Interviewer: A glutamate sits among the nonpolar side chains of a helix in our target, the bacterial phosphocarrier protein HPr. Its sequence is: MPEARVILKNPSGLHARPAAVFVQAANGFTADIILQRDGKEANGKSILAVMGLGAKCGTELVIRAEGEDADQALVTLVELVQAGLGEAS

The starting antibody Fv is: VH: EVQLVQSGAEVKKPGSSVKVSCKASGGTFRDLYVSWVRQAPGQGLEWMGGIATTFGTANYAQKFQGRVTITADESTSTAYMELSSLRSEDTAVYYCARSYEQSETLSISWGQGTLVTVSS VL: NFMLTQPHSVSESPGKTVTISCTRSSGDIGTFFVYWYQQRPGSAPTTVIYRNDERPSGVPDRFSGSIDSSSNSASLTISGLKTEDEADYYCQSREPVGLIYVFGGGTKLTVL

In silico complex, binder last:
């Protein structure tokens, strides 16, 4: 099962707008998307679940994807996080 | 460091197919994204498609959809690009290039290029 | 679909600084990474900037990259120009959904 570890680098972490950017991108894929942080899980396609992780700048996330487009989803979401979720530093 | 070594130059007739190989060495083949990029004489770089090596899932530029097939063989650490129904306009140098899908220390490495000449 | 527009050519004298622009036609330049490649005549491209502004090992610190959200562009800046910097330079980015990559048209740098 494909997974990736990324560190949030944007100042706001997974707050409203950066979380929305992530969720919007995740919903572009048919694969199931799960975020994990310190043993907590969130449906990556749910804005409330993603924000509920409480992940801040510097937090390590695990992104897991499962489905026919899981590889494309994982590559896309990893780059999106690494590029700062649309939030300039 | 991962190095990419491509198969040798080819001369092909119009209507035939070519299959170019790209062998990765000096690192793991897993968790790579391998792109295929071509450059016609005197022209710029053109992205053709790529493959995520972990699951063998390929995606293609619309221009090449239906003519290009990209595959990967983890056991030999080799990616392949096959272009069918060749035309003279397909004469180009074909490059493979790779990135790590999940790495913070990503750098893109390029193969040496493979000249494919399509002539009658 | 989107385009990345680069100047066709730029020139500058040894020791000076040049900036090569890469303007994105639609979508925010800052959402996904921009990469820069150098290609000397007869050679394969090499990466000089990845992830907007990072240098691979072996690339001198006189090469730098930046993003300007207001002009929706990326820039490659080369200071202390040397004659060996004479090459074609390409930027690259991707579409927001799907793994579709796009190159800029390329910029020929002449060092006079």
């Amino acid at each position: 099962m494909p997974e990736a570890r990324v560190i949030l680098k944007n100042p706001s972490g997974l707050h409203a707008r950066p979380a929305a950017v992530f969720v919007q991108a995740a919903n572009g894929f048919t694969a199931d998307i799960i975020l994990q942080r310190d043993g907590k899980e969130a449906n990556g396609k749910s804005i409330l679940a993603v924000m509920g992780l409480g992940a801040k700048c510097g937090t390590e996330l695990v992104i897991r994807a499962e489905g026919e487009d899981a590889d494309q989803a994982l590559v896309t979401l990893v780059e999106l996080v690494q590029a700062g979720l649309g939030e300039a530093s | 460091e991962v190095q990419l070594v491509q198969s040798g130059a080819e001369v092909k007739k119009p209507g035939s197919s070519v299959k170019v190989s790209c062998k990765a060495s000096g690192g793991t083949f897993r968790d790579l994204y391998v792109s295929w990029v071509r450059q016609a004489p005197g022209q710029g770089l053109e992205w053709m498609g790529g493959i995520a090596t972990t699951f063998g899932t390929a995606n293609y530029a619309q221009k090449f959809q239906g003519r290009v097939t990209i595959t990967a063989d983890e056991s030999t650490s080799t990616a392949y690009m096959e272009l069918s129904s060749l035309r003279s306009e397909d004469t180009a140098v074909y490059y493979c290039a790779r990135s790590y899908e999940q790495s913070e220390t990503l750098s893109i490495s390029w193969g040496q290029g493979t000249l494919v000449t399509v002539s009658s | 679909n989107f385009m990345l527009t680069q100047p066709h050519s730029v020139s500058e004298s040894p020791g000076k600084t040049v900036t090569i622009s890469c303007t994105r036609s639609s979508g925010d330049i800052g959402t996904f990474f921009v990469y820069w490649y150098q290609q000397r005549p007869g050679s394969a491209p090499t990466t000089v900037i990845y992830r907007n502004d990072e240098r691979p090992s072996g690339v001198p610190d006189r090469f730098s990259g930046s993003i300007d959200s207001s002009s929706n562009s990326a820039s490659l800046t080369i200071s202390g120009l040397k004659t060996e910097d004479e090459a074609d330079y390409y930027c690259q980015s991707r579409e927001p959904v799907g793994l579709i990559y796009v190159f800029g048209g390329g910029t020929k740098l002449t060092v006079l």

How do they meet?

Designer: That glutamate, Glu79, lies against LC Phe32, LC Phe33 and LC Arg94. HC and LC mark the binder's heavy and light chains, unmarked residues are the target's, and numbering is sequential along each chain. All structures and binding outcomes here are computed predictions, not measurements.

Interviewer: The first mutant combines LC Arg94Ser and LC Gly98Arg. The original arginine forms a salt bridge with Glu79 and a hydrogen bond to Thr76, while the glycine grazes Gln72. What is the predicted effect on binding?

Designer: Decline. No reliable pose emerges. An arginine elsewhere in the loop apparently cannot replace the lost one, though either change could be responsible.

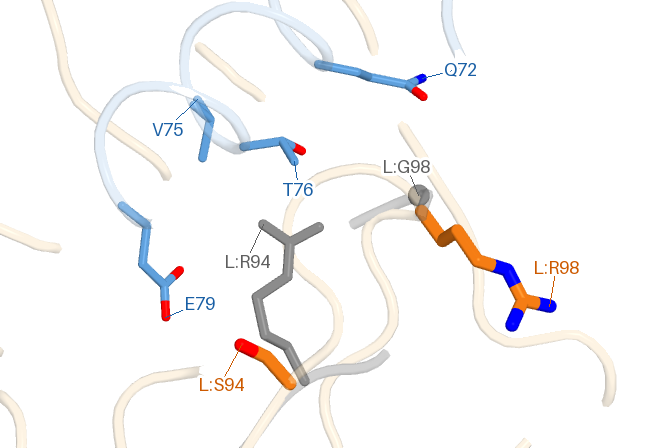
LC Arg94Ser and LC Gly98Arg are overlaid on the earlier pose, with old side chains gray, new ones orange, and target Gln72, Thr76 and Glu79 blue. Throughout, dashed lines are the polar contacts of just the one model drawn; only those that persist from model to model count as bonds in the text.

Interviewer: LC Gly30Arg and LC Phe32Leu replace a glycine brushing Ala83 and a ring resting on Thr76, Glu79 and Leu80. Does the pair tend to improve or spoil binding?

Designer: It tends to spoil predicted binding, and the pose is uncertain. Leucine may cover the helix less well, but the arginine could also contribute.

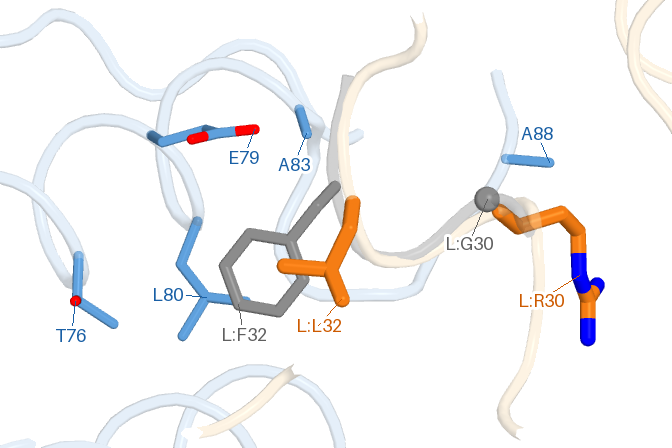
LC Gly30Arg and LC Phe32Leu are overlaid on the earlier pose near Thr76, Glu79, Leu80 and Ala83.

Interviewer: Take HC Gln102Leu with LC Phe33Val. The glutamine has no stable contact; the phenylalanine lies against Glu79, Gln82 and Ala83, with a backbone hydrogen bond to Glu79. Is affinity expected to increase?

Designer: No, a decrease is expected, with no dependable pose. Valine may be too short to span that patch.

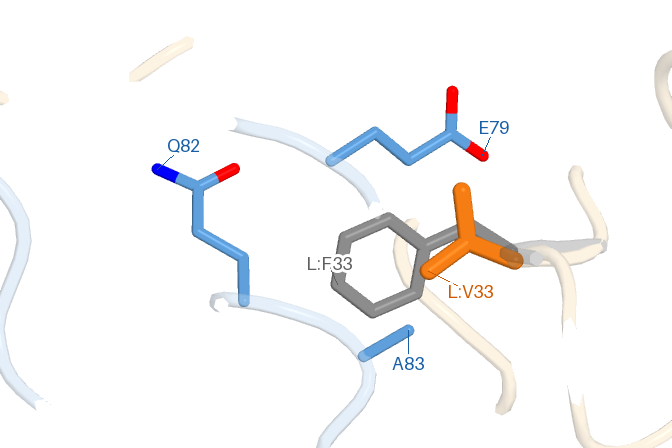
LC Phe33Val is overlaid on the earlier pose beside Glu79, Gln82 and Ala83.

Interviewer: LC Phe32Ser alone removes the ring over Thr76, Glu79 and Leu80. What is the prediction?

Designer: Decline. The binder cannot be placed with confidence, probably because a small polar serine supplies little of the ring's packing surface.

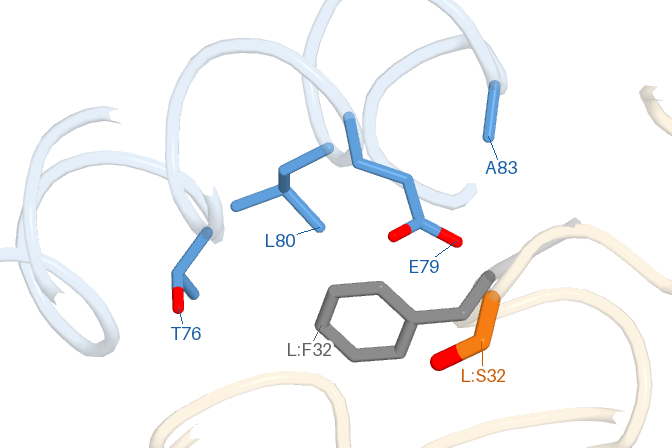
LC Phe32Ser is overlaid on the earlier pose beside Thr76, Glu79 and Leu80.

Interviewer: LC Val97Phe enlarges a CDR-L3 residue that only just reaches Gly28. Does that help or harm modelled binding?

Designer: It helps. The ring settles against Ala25, Gly28 and Phe29, where the small alanine and glycine plausibly leave room for it. This change is carried forward.

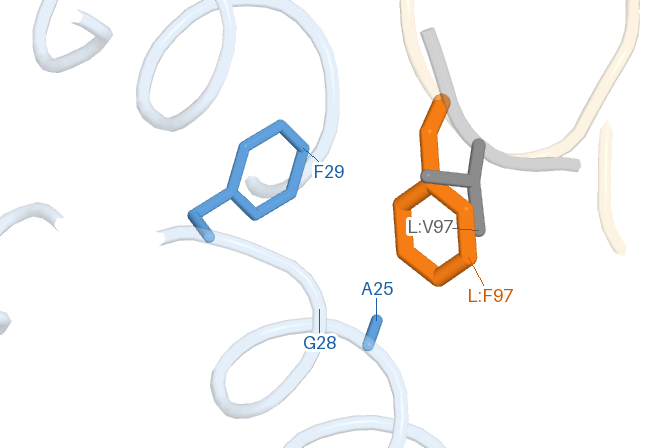
LC Val97Phe is shown with Ala25, Gly28 and Phe29.

Interviewer: On that background come LC Thr31Leu and LC Gly98Lys. The threonine rests on Leu80, and the glycine skims Gln72. Should we expect higher affinity?

Designer: Yes, a large increase is expected. The leucine also meets Leu80, perhaps as a better hydrophobic partner. The lysine finds no lasting contact, and LC Phe97 loses touch with Phe29. The contacts hardly explain so large a gain, and neither change can take sole credit. Both enter the best design so far.

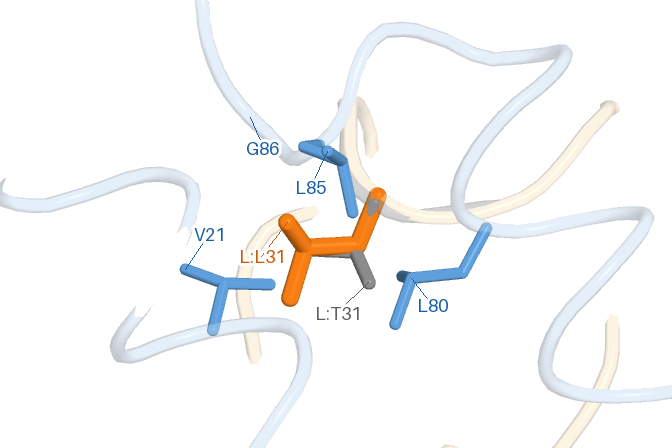
LC Thr31Leu is shown with Val21, Leu80, Leu85 and Gly86.

Interviewer: LC Gly30Val with LC Phe32Ser alters the glycine near Ala83 and the ring on Thr76, Glu79 and Leu80. A verdict on the predicted result?

Designer: Decline. The valine and LC Leu31 reach Gly86, and LC Arg94 adds packing against Glu79, but the serine only brushes Glu79 and Ala83. The additions seem not to make up for the ring.

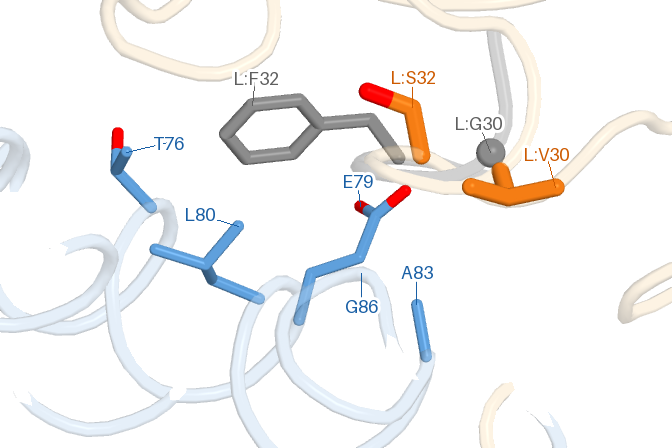
LC Gly30Val and LC Phe32Ser are shown with Thr76, Glu79, Leu80, Ala83 and Gly86.

Interviewer: LC Arg94Asn replaces the partner of Thr76 and Glu79. Does it tend to improve or spoil binding?

Designer: It is predicted to spoil it badly, leaving no trustworthy pose. Asparagine, like serine, is short and neutral, so the missing salt bridge is a likely cause.

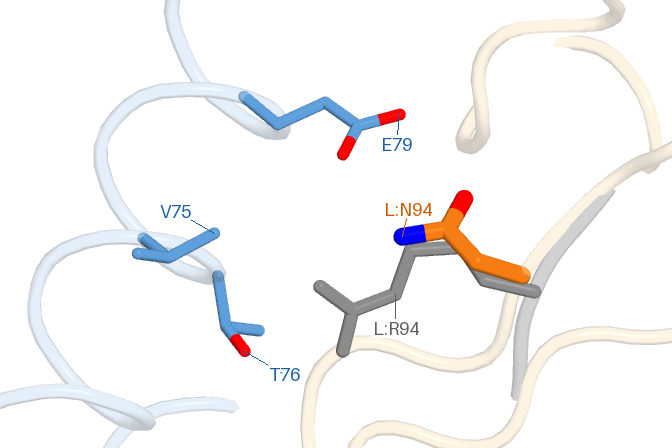
LC Arg94Asn is overlaid on the earlier pose near Val75, Thr76 and Glu79.

Interviewer: LC Phe32Ser now comes alone on the best design so far, where the ring still covers Thr76, Glu79 and Leu80. Is an affinity gain expected?

Designer: No, a large loss is expected, and the pose is unresolved. The gains elsewhere apparently do not make this ring dispensable.

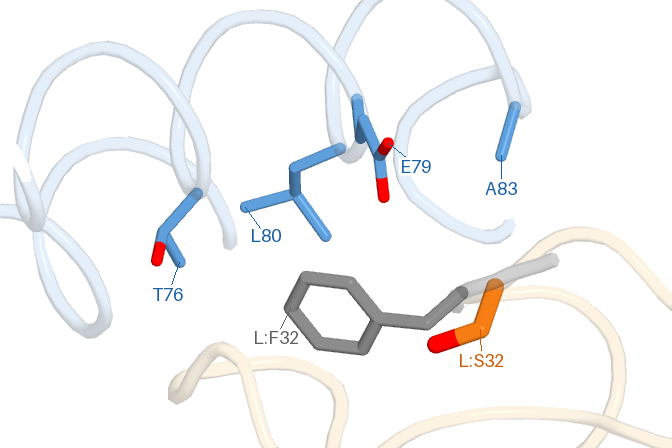
LC Phe32Ser is shown with Thr76, Glu79, Leu80 and Ala83.

Interviewer: HC Gln102Tyr and LC Phe33His replace a glutamine now grazing Gln82 and the ring against Glu79, Gln82 and Ala83. Your prediction?

Designer: Decline. It is steep, although the tyrosine reaches Ala4, Leu74, Val75 and Val78. The histidine keeps the backbone hydrogen bond and still meets Gln82 and Ala83, but stops packing against Glu79. Its smaller, more polar ring may be the cost, though the two effects cannot be separated.

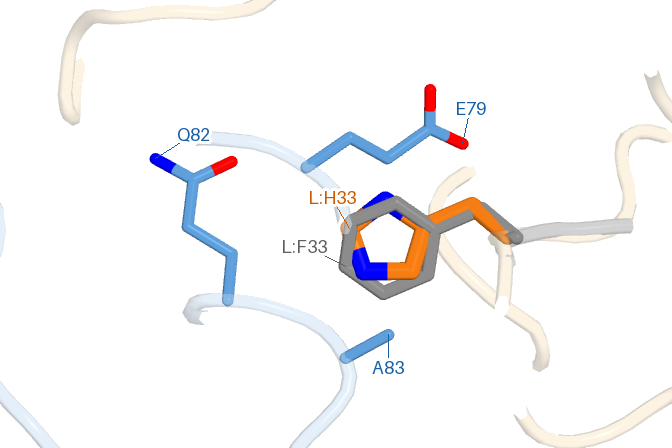
LC Phe33His is shown with Glu79, Gln82 and Ala83.

Interviewer: Does LC Phe33Val alone, removing that same ring from Glu79, Gln82 and Ala83, improve or spoil binding?

Designer: It greatly spoils predicted binding, with no convincing pose. A short, branched side chain probably cannot lie along the helix as phenylalanine does.

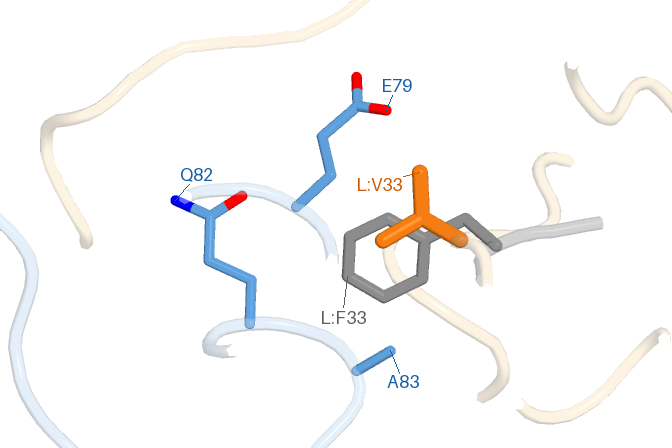
LC Phe33Val is shown with Glu79, Gln82 and Ala83.

Interviewer: HC Phe55Trp changes a ring touching Pro2 and Asp71, and LC Phe32Tyr the one on Thr76, Glu79 and Leu80. Is the pair expected to raise affinity?

Designer: No, a large decrease is expected, and no pose is dependable. Either the bulkier tryptophan or the added hydroxyl might fit poorly, even though both positions stay aromatic.

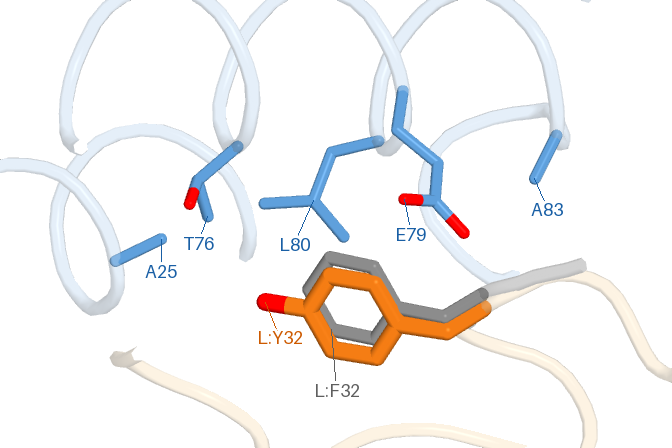
LC Phe32Tyr is shown with Ala25, Thr76, Glu79 and Leu80.

Interviewer: HC Thr57Ile replaces a CDR-H2 threonine that hydrogen-bonds to Asp71. Describe the predicted consequence briefly.

Designer: A sharp decline. The binder's placement becomes uncertain. Isoleucine has no hydroxyl, so it probably leaves the carboxylate facing a greasy group.

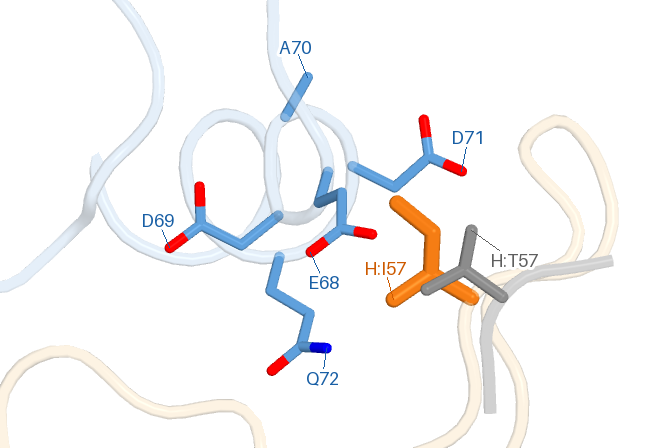
HC Thr57Ile is overlaid on the earlier pose near Asp69, Asp71 and Gln72.

Interviewer: HC Phe55Lys exchanges the ring on Pro2 and Asp71 for a flexible, charged chain. Is modelled binding better or worse?

Designer: Better, and the change stays. The lysine only grazes Asp71, while LC Phe97 regains Phe29. A positive charge may suit this acidic area, although no salt bridge appears.

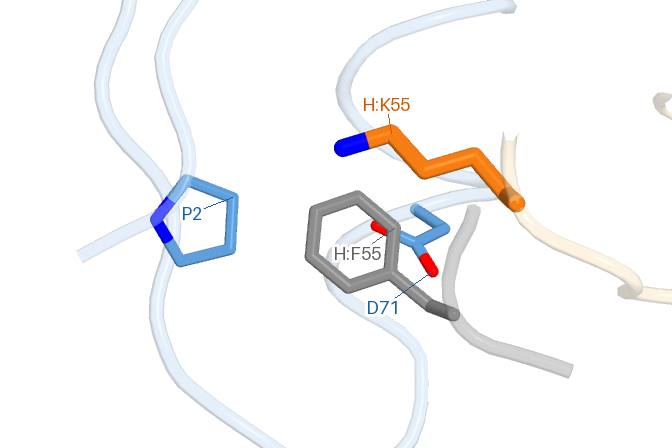
HC Phe55Lys is shown with Pro2 and Asp71.

Interviewer: LC Arg51Tyr replaces a CDR-L2 arginine in faint contact with Gln82. Is affinity expected to rise?

Designer: No, a large fall is expected. The tyrosine has no steady partner, and LC Phe97 loses Gly28 and Phe29, though HC Lys55 settles against Asp71 and LC Leu99 against Gln72. The arginine may help orient the binder despite touching so little.

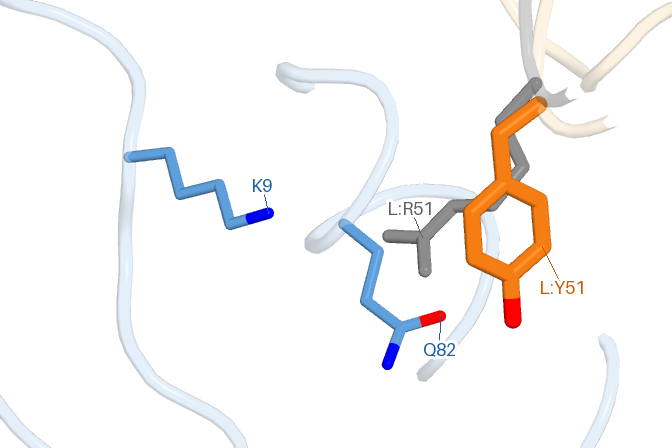
LC Arg51Tyr is shown with Lys9 and Gln82.

Interviewer: HC Glu101Leu and HC Gln102Phe alter CDR-H3 residues that currently have no stable target contact. What is the predicted effect?

Designer: Improvement. The leucine meets Val75, and the phenylalanine covers Ala4, Leu74, Val75 and Val78, with a backbone hydrogen bond to Gln82. HC Glu104 gains a salt bridge with Lys9 and contact with Gln82, and HC Lys55 rests on Asp71. Burying the nonpolar patch probably helps, and both changes are kept.

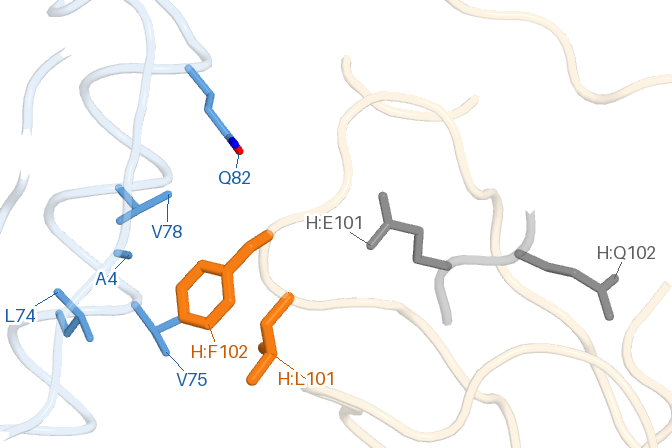
HC Glu101Leu and HC Gln102Phe are shown with Ala4, Leu74, Val75, Val78 and Gln82, the old binder overlaid on the new pose.

Interviewer: HC Leu101Lys comes with LC Arg51Tyr. The leucine touches Val75; the arginine now hydrogen-bonds to Gln82, close to the like charge of Lys9. Does this tend to improve or spoil binding?

Designer: It is predicted to spoil it severely. Neither new residue holds a contact. HC Phe102 loses Ala4 and its bond to Gln82, and HC Glu104 also leaves Gln82. New contacts elsewhere with Gln72 and Gln24 apparently cannot compensate. Since LC Arg51Tyr is unfavorable alone, the lysine's share is unclear.

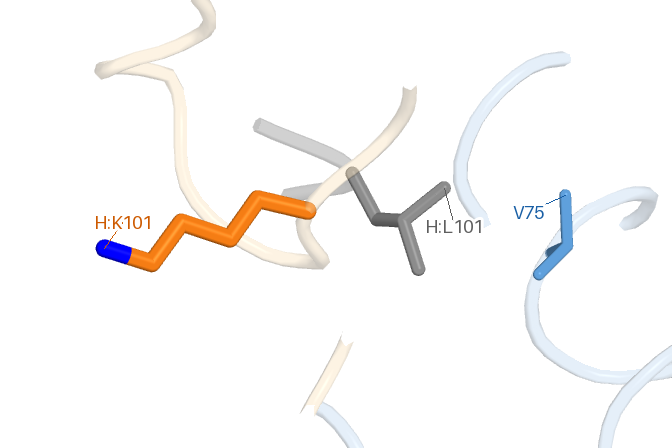
HC Leu101Lys is shown with Val75.

Interviewer: HC Tyr33Leu and HC Leu106Asn replace residues with no consistent target contact. Is an increase in affinity expected?

Designer: No, essentially no change is expected. Neither replacement engages the target. HC Thr54 and HC Lys55 gain hydrogen bonds to Asp71, and HC Asn59 leans on Gln72, while LC Phe97 loses Phe29. These shifts may be minor or may cancel, and the pair is not kept.

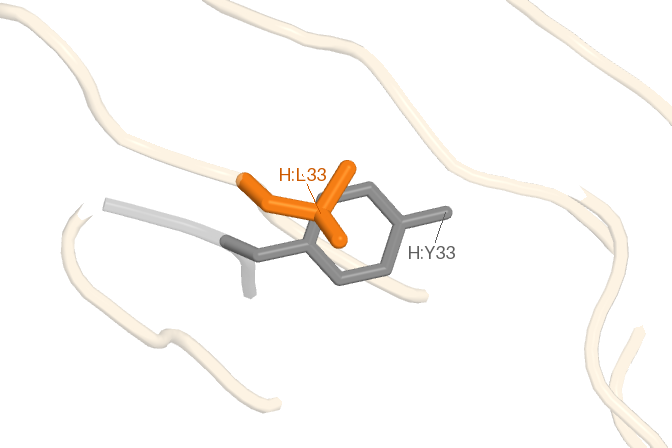
HC Tyr33Leu is shown with no target residue close enough to draw.

Interviewer: Which design is best overall?

Designer: The one carrying HC Phe55Lys, HC Glu101Leu, HC Gln102Phe, LC Thr31Leu, LC Val97Phe and LC Gly98Lys. It has a confidently modelled interface and is predicted to bind far better than the start. Its sequence is: VH: EVQLVQSGAEVKKPGSSVKVSCKASGGTFRDLYVSWVRQAPGQGLEWMGGIATTKGTANYAQKFQGRVTITADESTSTAYMELSSLRSEDTAVYYCARSYLFSETLSISWGQGTLVTVSS VL: NFMLTQPHSVSESPGKTVTISCTRSSGDIGLFFVYWYQQRPGSAPTTVIYRNDERPSGVPDRFSGSIDSSSNSASLTISGLKTEDEADYYCQSREPFKLIYVFGGGTKLTVL

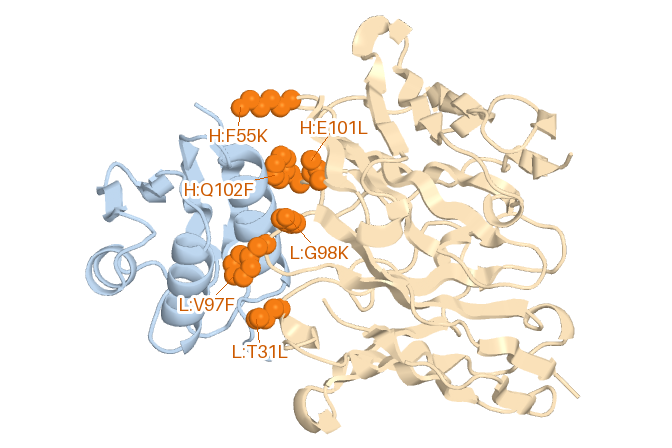
The whole complex shows the target in pale blue and the binder in pale orange, with side chains that differ from the start as orange spheres.

Interviewer: What does this target want from a binder?

Designer: Around Glu79, the predictions favor a long positive side chain, LC Arg94, together with the rings of LC Phe32 and LC Phe33. They also favor hydrophobic cover nearby: LC Phe97 over Ala25 and Gly28, LC Leu31 on Leu80, and HC Leu101 with HC Phe102 on the patch around Val75. The evidence for those last three comes only from paired changes.

Near Asp71 they favor polar partners, the hydroxyl of HC Thr57 and the charge of HC Lys55, and near Gln82 they favor keeping LC Arg51. They disfavor shrinking the central rings, removing the salt bridge to Glu79, or trading the hydrogen bond to Asp71 for nonpolar bulk.